# A minibinder against a HEPN domain-containing protein

The target, a HEPN domain-containing protein from Methanobacteriaceae: MDEVTALFNKAKNKLKNSKVLYEHGGYGDSVTLSYYAMFLSAKTLLIKRKCKFGKTHQNLIKEFSRVYVHEDTFDYNIYKYLASTQYLREEVDYNPIDRIDERIAKQKINQAEKFIKESEKFI

The starting minibinder, 92 residues long: MKRYVVSMEGVSAERVKEILEELAKLRRKELGIKDARVEEDEDLGLLMIVAYPDFIVYSSKTKRMRIDNEEAAEFIKKRLEELGAKVKVEKQ

Co-folded model of the target and the binder:
Amino acid sequence: MDEVTALFNKAKNKLKNSKVLYEHGGYGDSVTLSYYAMFLSAKTLLIKRKCKFGKTHQNLIKEFSRVYVHEDTFDYNIYKYLASTQYLREEVDYNPIDRIDERIAKQKINQAEKFIKESEKFI
Amino acid sequence: MKRYVVSMEGVSAERVKEILEELAKLRRKELGIKDARVEEDEDLGLLMIVAYPDFIVYSSKTKRMRIDNEEAAEFIKKRLEELGAKVKVEKQ
């Protein structure tokens, strides 16, 4: 199994697990997994094209936006879901008080689904 | 690589949005970046410019802005100070 296929399957598994957590009221953890579903999808696409990217999540996401959104046809409106959700992950890590409710968790699952579907066009 | 955190006092989110819209307009006009616009996430209290080459995120909850390039940081700092805001800029 090649690295691209393995990593993209990992992204889909994160989405599956985010839904399980959502169904059991684990809204904060569900958002975290929805984020990783989108992040790993973006990473997979960069690896597929053999792109070099920085070590931080923000550097990887910026390189993804250059290669797939700015220079290609990945939908900007779907890309921005990853950008906004990355901010949420950083702030939750610094402030562990869970402020994520059911509505936000559901929204992020829907966004992650769209992100994976858009990513499949480039696999 | 370089990341700037701009903390501000004495300025409303609406004024911050106006400053970000000025920057987005410059990106569209001077660099042809068609997706350069201010994105708003009301649930998270965010204002963003995330079309390449920018990655800028402001939180109305913390009054802090994360900016990924020096040119944008200087533009935003100058505009905030012109409005009379107290501004602190930190490099990371």

The site is largely helical. Target residues Y76, Y79, A83 and Y87 offer surface for packing, amid charged side chains such as K62, K80, E90, E91 and R103. The binder meets it with strands and loops.

Every structure and binding outcome here is predicted by computation; none is measured. Each variant is built on, and compared with, the baseline, meaning the best design so far.

## Strands and loops facing target Q58 to Y94

Variant 1 combines R3->Q, E39->L and P53->R. Binder R3, in strand 1, hydrogen-bonds to target Q58 and forms a salt bridge with target E90. Binder E39, in strand 2, packs against target Y76 and K80, with a hydrogen bond to the first and a salt bridge to the second. The backbone of binder loop residue P53 hydrogen-bonds to target K62.

Carrying these replacements, the binder is predicted to bind worse than the baseline. Its L39 keeps the packing without the polar bonds, while Q3 and R53 only graze the target. Lost polar pairing is a plausible cause, though no single replacement can be blamed.

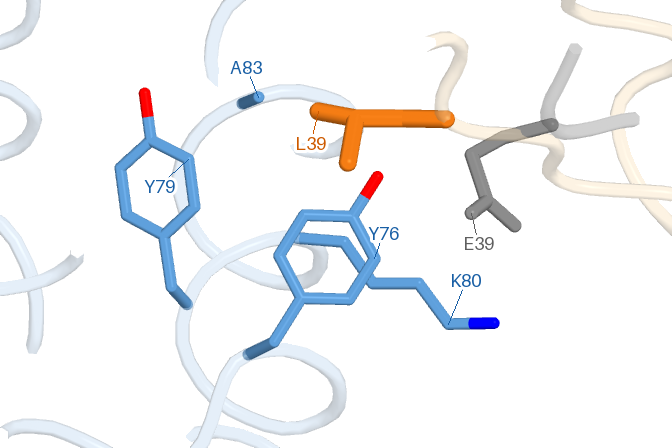
E39->L near target Y76, Y79, K80 and A83, with the old side chain gray, the new one orange and target residues blue. Here and below, any dashes link polar atoms that lie close in one sampled model; the text follows the consensus of the predictions, so the two can differ.

Variant 2 brings K2->S, F55->W and E90->Q. Binder K2, near the N terminus, and binder E90, in strand 6, have no stable contacts. Binder F55, in a loop, rests against target Q58, I61 and A83.

Grafting the set onto the baseline improves its predicted grip, and all of it carries forward. Binder W55 packs against target A83, Q86 and Y87 and hydrogen-bonds to Q86 and the A83 backbone; the other new residues make only glancing contact. Tryptophan's larger ring and NH donor may explain the gain, but its share is not isolated.

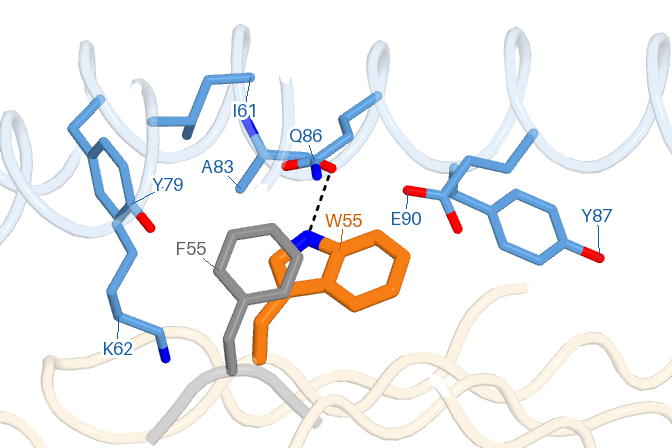
F55->W among target A83, Q86, Y87 and their neighbors.

Variant 3 pairs E39->Y with W55->F, replacing the binder's links to target Y76 and K80 and its tryptophan against target A83, Q86 and Y87.

Computed for this pair: much weaker binding. No reliable binding arrangement emerges, so new contacts cannot be read. Removing the carboxylate and the ring NH together may cost too much polar anchoring.

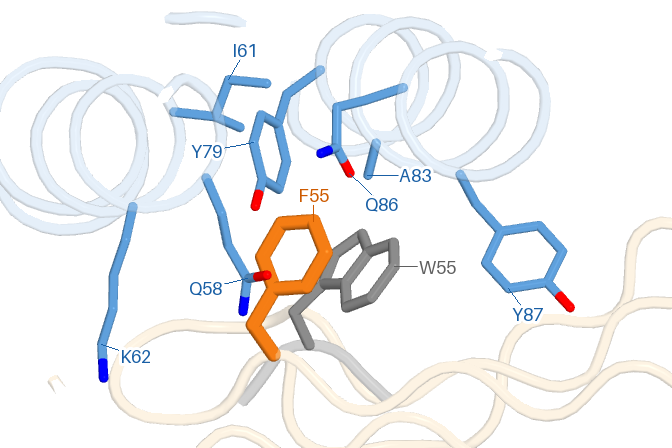
W55->F with target A83, Q86 and Y87 nearby.

Variant 4 is R3->Y alone. In the current baseline, binder R3 lies against target Q58 and pairs with target E90.

Of the two designs, the better predicted binder is the baseline, by a wide margin. The variant cannot be placed on the target with confidence. Tyrosine lacks arginine's charge and flexibility, either of which could matter beside a glutamate.

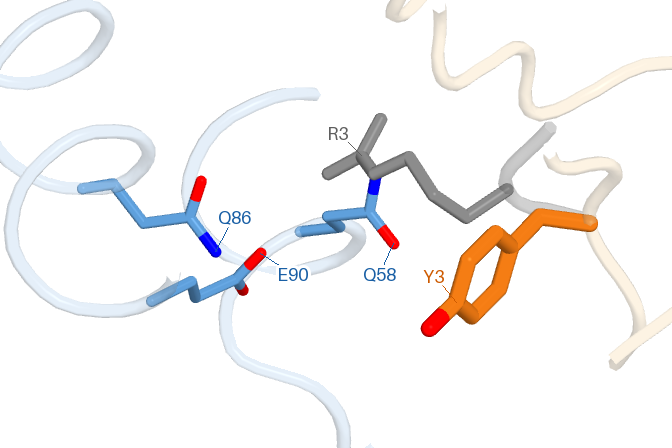
R3->Y beside target Q58, Q86 and E90.

Variant 5, R3->V, puts a small branched side chain in place of that same arginine next to target Q58 and E90.

The predicted verdict on this variant is a severely impaired binder, again without a dependable placement. Bulk alone is therefore an unlikely explanation. Glutamine, tyrosine and valine all lack the positive charge, suggesting that it helps this baseline dock.

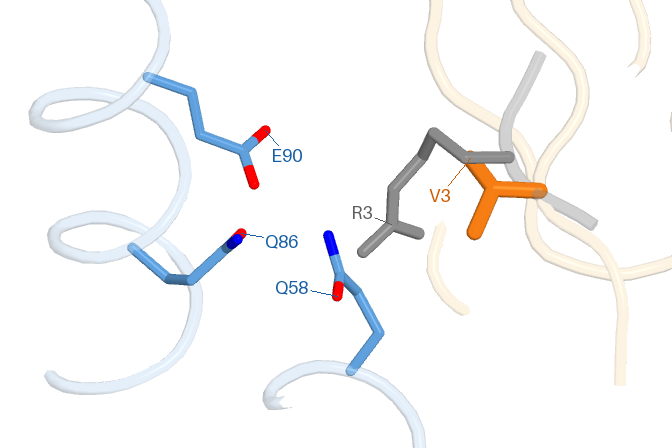
R3->V beside target Q58, Q86 and E90.

Variant 6 combines R37->L and R64->L. Binder R37, in a loop, leans on target Y76. Binder R64, in strand 5, forms a salt bridge with target E91 and packs against target Y94.

The binder bearing both leucines is expected to engage the target far less tightly than the baseline. Neither keeps a stable contact. Leucine probably lacks the reach for these spots, and it cannot pair with target E91.

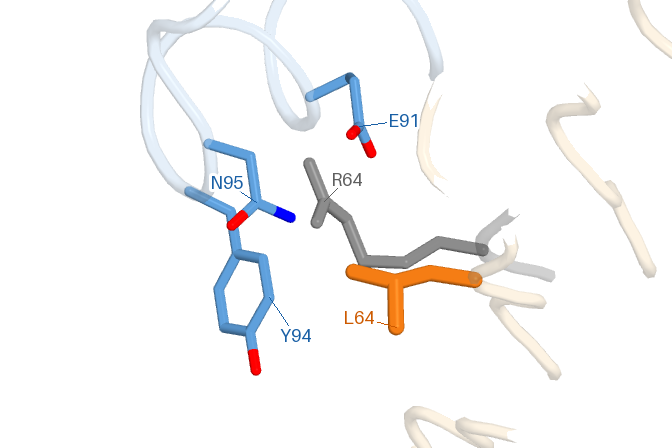
R64->L near target E91, Y94 and N95.

## The loops flanking strand 2

Variant 7 introduces D35->Y and D43->L. Binder D35 touches target Y76. Binder D43 lies against target R103 and Q107, with a salt bridge to the former and a hydrogen bond to the latter.

With this pair, the binder is predicted to bind better, and both replacements join the baseline. Binder Y35 stays against target Y76 and hydrogen-bonds to target D72, which also gains a salt bridge from binder K34. Binder L43 packs against target R103, I104 and Q107. Apparently nonpolar packing can stand in for the salt bridge, although Y35 could be covering a loss.

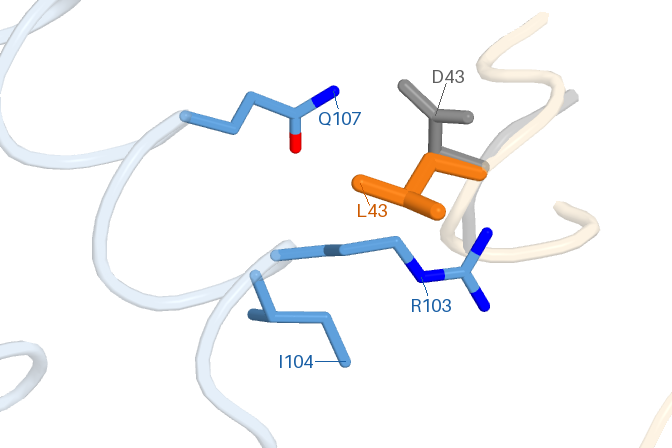
D43->L against target R103, I104 and Q107.

Variant 8 combines I33->T, E39->F and P53->F. Binder I33, in a loop, skims target H70; binder E39 bonds to target Y76 and K80; and the binder P53 backbone bonds to target K62.

Adding these to the baseline greatly loosens its modelled grip. Binder F39 merely packs against target K80, T33 and F53 make marginal contact, and the polar links to target D72 disappear. The missing glutamate is again a suspect, though it never changes alone.

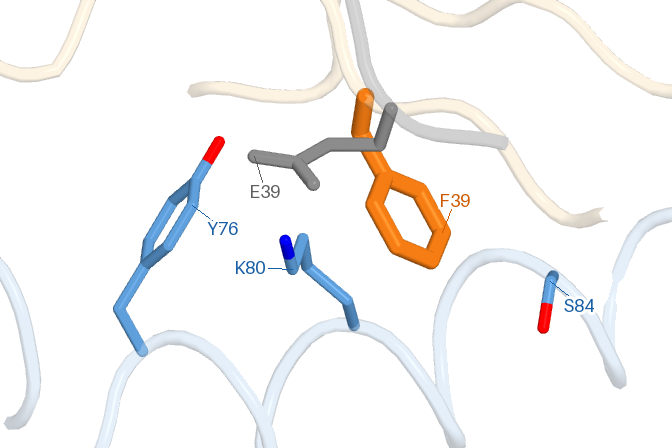
E39->F near target Y76, K80 and S84.

Variant 9, Y35->F, removes only the hydroxyl from the binder tyrosine that packs against target Y76 and hydrogen-bonds to target D72.

The computed result is much weaker binding. Binder F35 still touches both residues but cannot donate the hydrogen bond. Binder E39 also loses its hydrogen bond to target Y76, and binder W55 its bond to the target A83 backbone. The hydroxyl seems to help seat the wider interface.

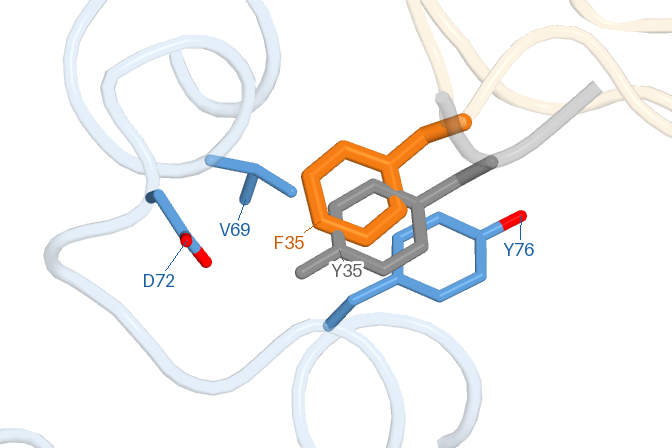
Y35->F beside target V69, D72 and Y76.

## Around target Y87, L88 and Y94

Variant 10 is R66->F, in strand 5. Binder R66 packs against target Y87 and E90 and forms salt bridges with target E90 and E91.

Between variant and baseline, prediction favors the variant, which becomes the new baseline. Binder F66 lies against target Y87, E90, E91 and Y94. The binder's N-terminal stretch also engages: M1 meets target D93, S2 hydrogen-bonds to target E90, and V5 meets target Y94. Despite the acidic surroundings, a nonpolar ring spanning the tyrosines appears to be worth more than the salt bridges.

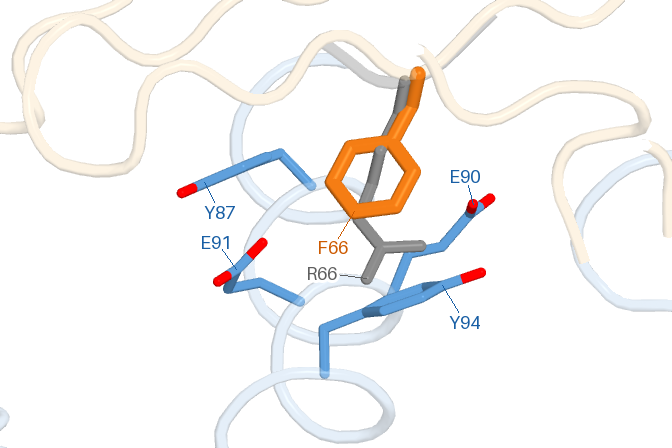
R66->F among target Y87, E90, E91 and Y94.

Variant 11 pairs L44->F with L46->A. Binder L44, in a loop, sits against target L88 and I104, and binder L46, in strand 3, against target Y87.

The verdict from modelling is a badly impaired binder, with no trustworthy position on the target. Alanine probably leaves a gap beside target Y87, and phenylalanine may fit differently from leucine; these effects cannot be separated.

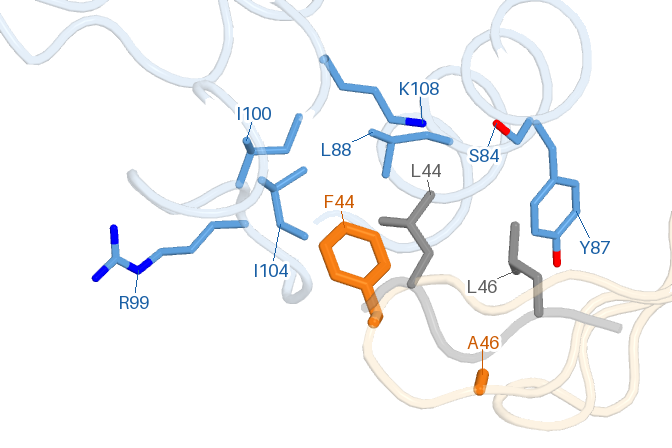
L44->F and L46->A near target Y87, L88 and I104.

Variant 12 is Q90->Y. Binder Q90, in strand 6, only brushes target Y94.

The binder bearing this tyrosine is predicted to engage far less tightly than the baseline. The new ring finds no lasting partner. Binder M1 and S2 lose their hold on target D93 and E90, while binder R3 regains a salt bridge to target E90 that the baseline now lacks. The local contacts do not explain so large a drop.

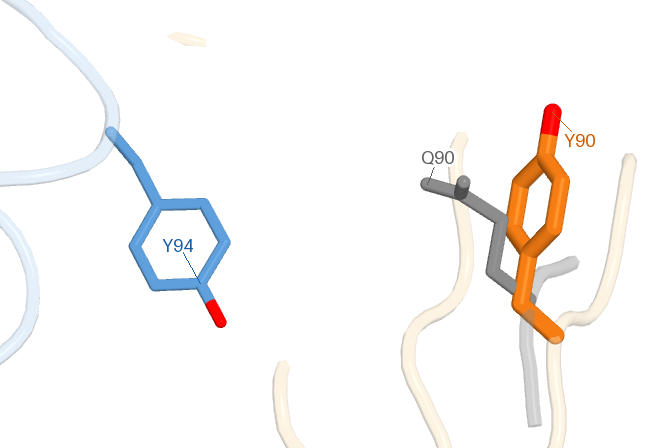
Q90->Y near target Y94.

Variant 13 combines Y35->D, R64->K and F66->Y. Binder Y35 contacts target D72 and Y76, binder R64 contacts target E91 and Y94, and binder F66 spans target Y87 to Y94.

Carrying all three, the binder is expected to bind far worse. Its D35 keeps only target Y76, its Y66 keeps only target Y87, and its K64 has no stable contact. Even conservative replacements shed contacts here: lysine retains the charge but may miss the flat guanidinium group that arginine can lay against a ring.

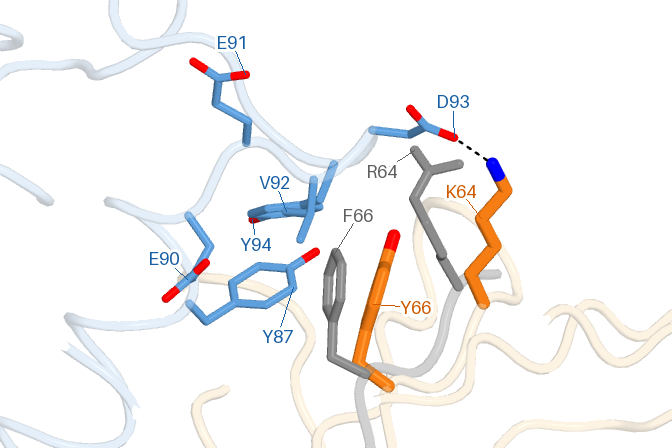
F66->Y and R64->K near target Y87, E90, E91 and Y94.

## Across the sheet and its edges

Variant 14 brings V5->M, Y35->V and L46->W. Binder V5, in strand 1, touches target Y94; binder Y35 holds target D72 and Y76; and binder L46 rests on target Y87.

Grafting these on sharply loosens the predicted grip. The binder shifts on the target, and although its M5 still meets target Y94, V35 and W46 lose contact. Valine lacks tyrosine's reach and hydroxyl, and tryptophan may be too large for the leucine's place.

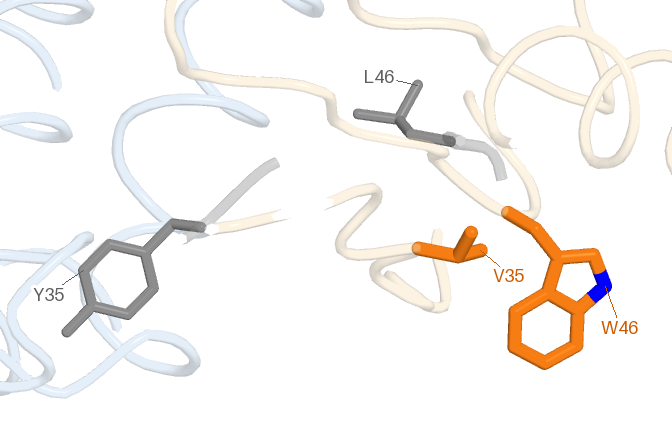
Y35->V and L46->W, with the old binder overlaid on the new pose and no target residue close enough to draw.

Variant 15 pairs E39->W with F66->Y. Binder E39 bonds to target Y76 and K80, and binder F66 packs against target Y87, E90, E91 and Y94.

Computed for these replacements: far weaker binding. Binder W39 packs against target Y76, K80 and S84 without polar bonds. Binder Y66 again touches only target Y87, hinting that its hydroxyl is poorly accommodated. Either change could be responsible.

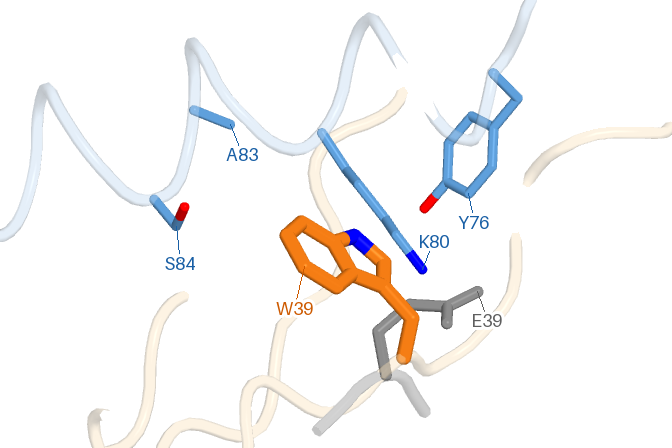
E39->W near target Y76, K80, A83 and S84.

Variant 16 makes L43->A and L44->I in one loop. Binder L43 covers target R103, I104 and Q107, and binder L44 meets target L88 and I104.

Of the two designs, the baseline is by far the better predicted binder. Binder I44 keeps the leucine's partners, but A43 scarcely reaches target R103 and Q107, and the N-terminal contacts with target D93 and E90 go. Lost packing at position 43 is plausible, though isoleucine's branching could also disturb the loop.

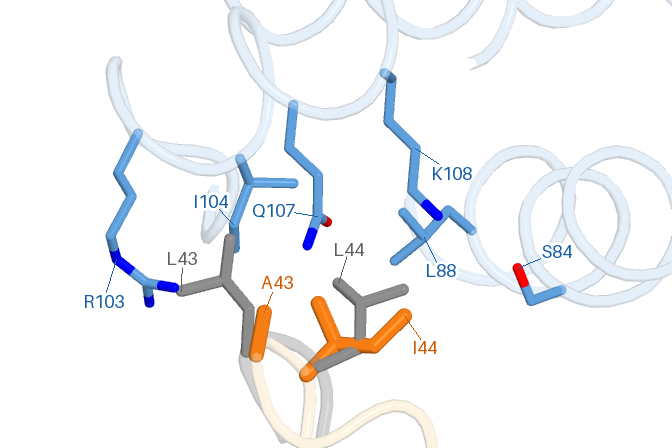
L44->I and L43->A near target L88, R103, I104 and Q107.

Variant 17 combines I33->L and Q92->E. Binder I33 grazes target H70, and the binder's C-terminal Q92 hydrogen-bonds to target Y94.

The predicted verdict is a strongly impaired binder. Yet binder L33 packs against target H70, and binder E92 keeps the hydrogen bond. The N-terminal contacts with target D93 and E90 vanish again. Extra negative charge near an acidic patch might contribute, but the new residues' contacts give no clear explanation.

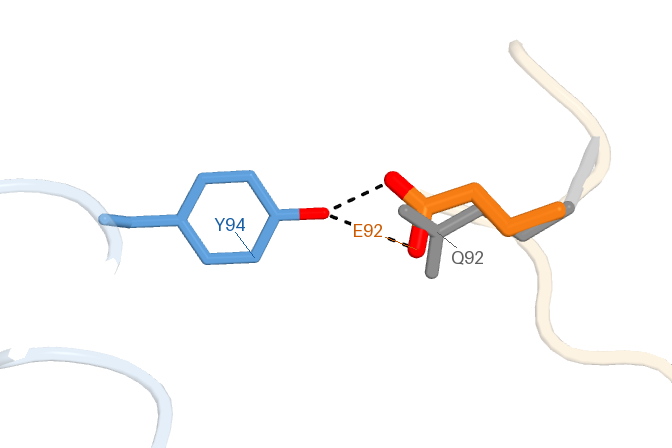
Q92->E beside target Y94.

Variant 18 combines L44->Y, Y52->H and F66->L. Binder L44 meets target L88 and I104; binder Y52, in a loop, lies along target K62, S65, R66 and H70; and binder F66 spans target Y87 to Y94.

The binder bearing these is modelled to engage less tightly than the baseline, which stays. Its Y44 adds contact with target R99, but H52 loses target H70, and L66 loses target E91 and Y94. The smaller side chains may cover too little surface.

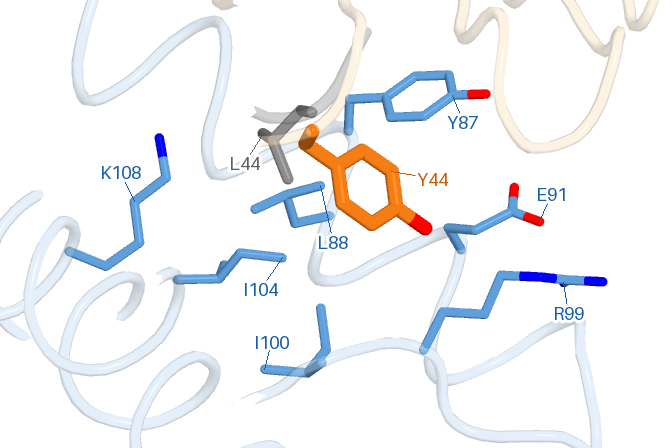
L44->Y near target L88, R99 and I104.

## What the predictions favor

The best design is variant 10, carrying K2->S, D35->Y, D43->L, F55->W, R66->F and E90->Q. It is predicted to bind far better than the start, with a confidently modelled interface.

Its sequence: MSRYVVSMEGVSAERVKEILEELAKLRRKELGIKYARVEEDELLGLLMIVAYPDWIVYSSKTKRMFIDNEEAAEFIKKRLEELGAKVKVQKQ

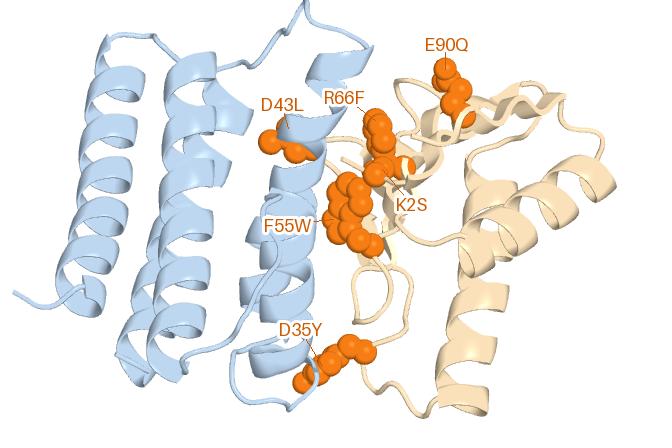
The final complex, with the target pale blue, the binder pale orange and side chains that differ from the start as orange spheres.

The predictions favor close packing around target Y87, from binder L46, W55, V57 and F66. Phenylalanine at binder position 66 is the one gain shown in isolation, and it reaches target Y94 where tyrosine and leucine do not. Tryptophan at binder position 55 adds hydrogen bonds to target A83 and Q86, while leucines at 43 and 44 cover the patch around target I104.

Polar partners hold the edges. The clearest is tyrosine at binder position 35, whose hydroxyl meets target D72. Glutamate at 39 for target Y76 and K80, and arginine at 64 for target E91 and Y94, are also favored, though only on evidence from combined replacements. Arginine at binder position 3 is worth keeping: replacing it is costly in an earlier baseline, even though it makes no stable contact in the final model.

The predictions discourage trading these polar anchors for plain hydrophobic bulk, shrinking the packing leucines, or placing tyrosine at binder position 90. Many variants with weaker predicted binding also lose the contacts of binder M1 and S2 with target D93 and E90, so that corner deserves checking even after a distant replacement.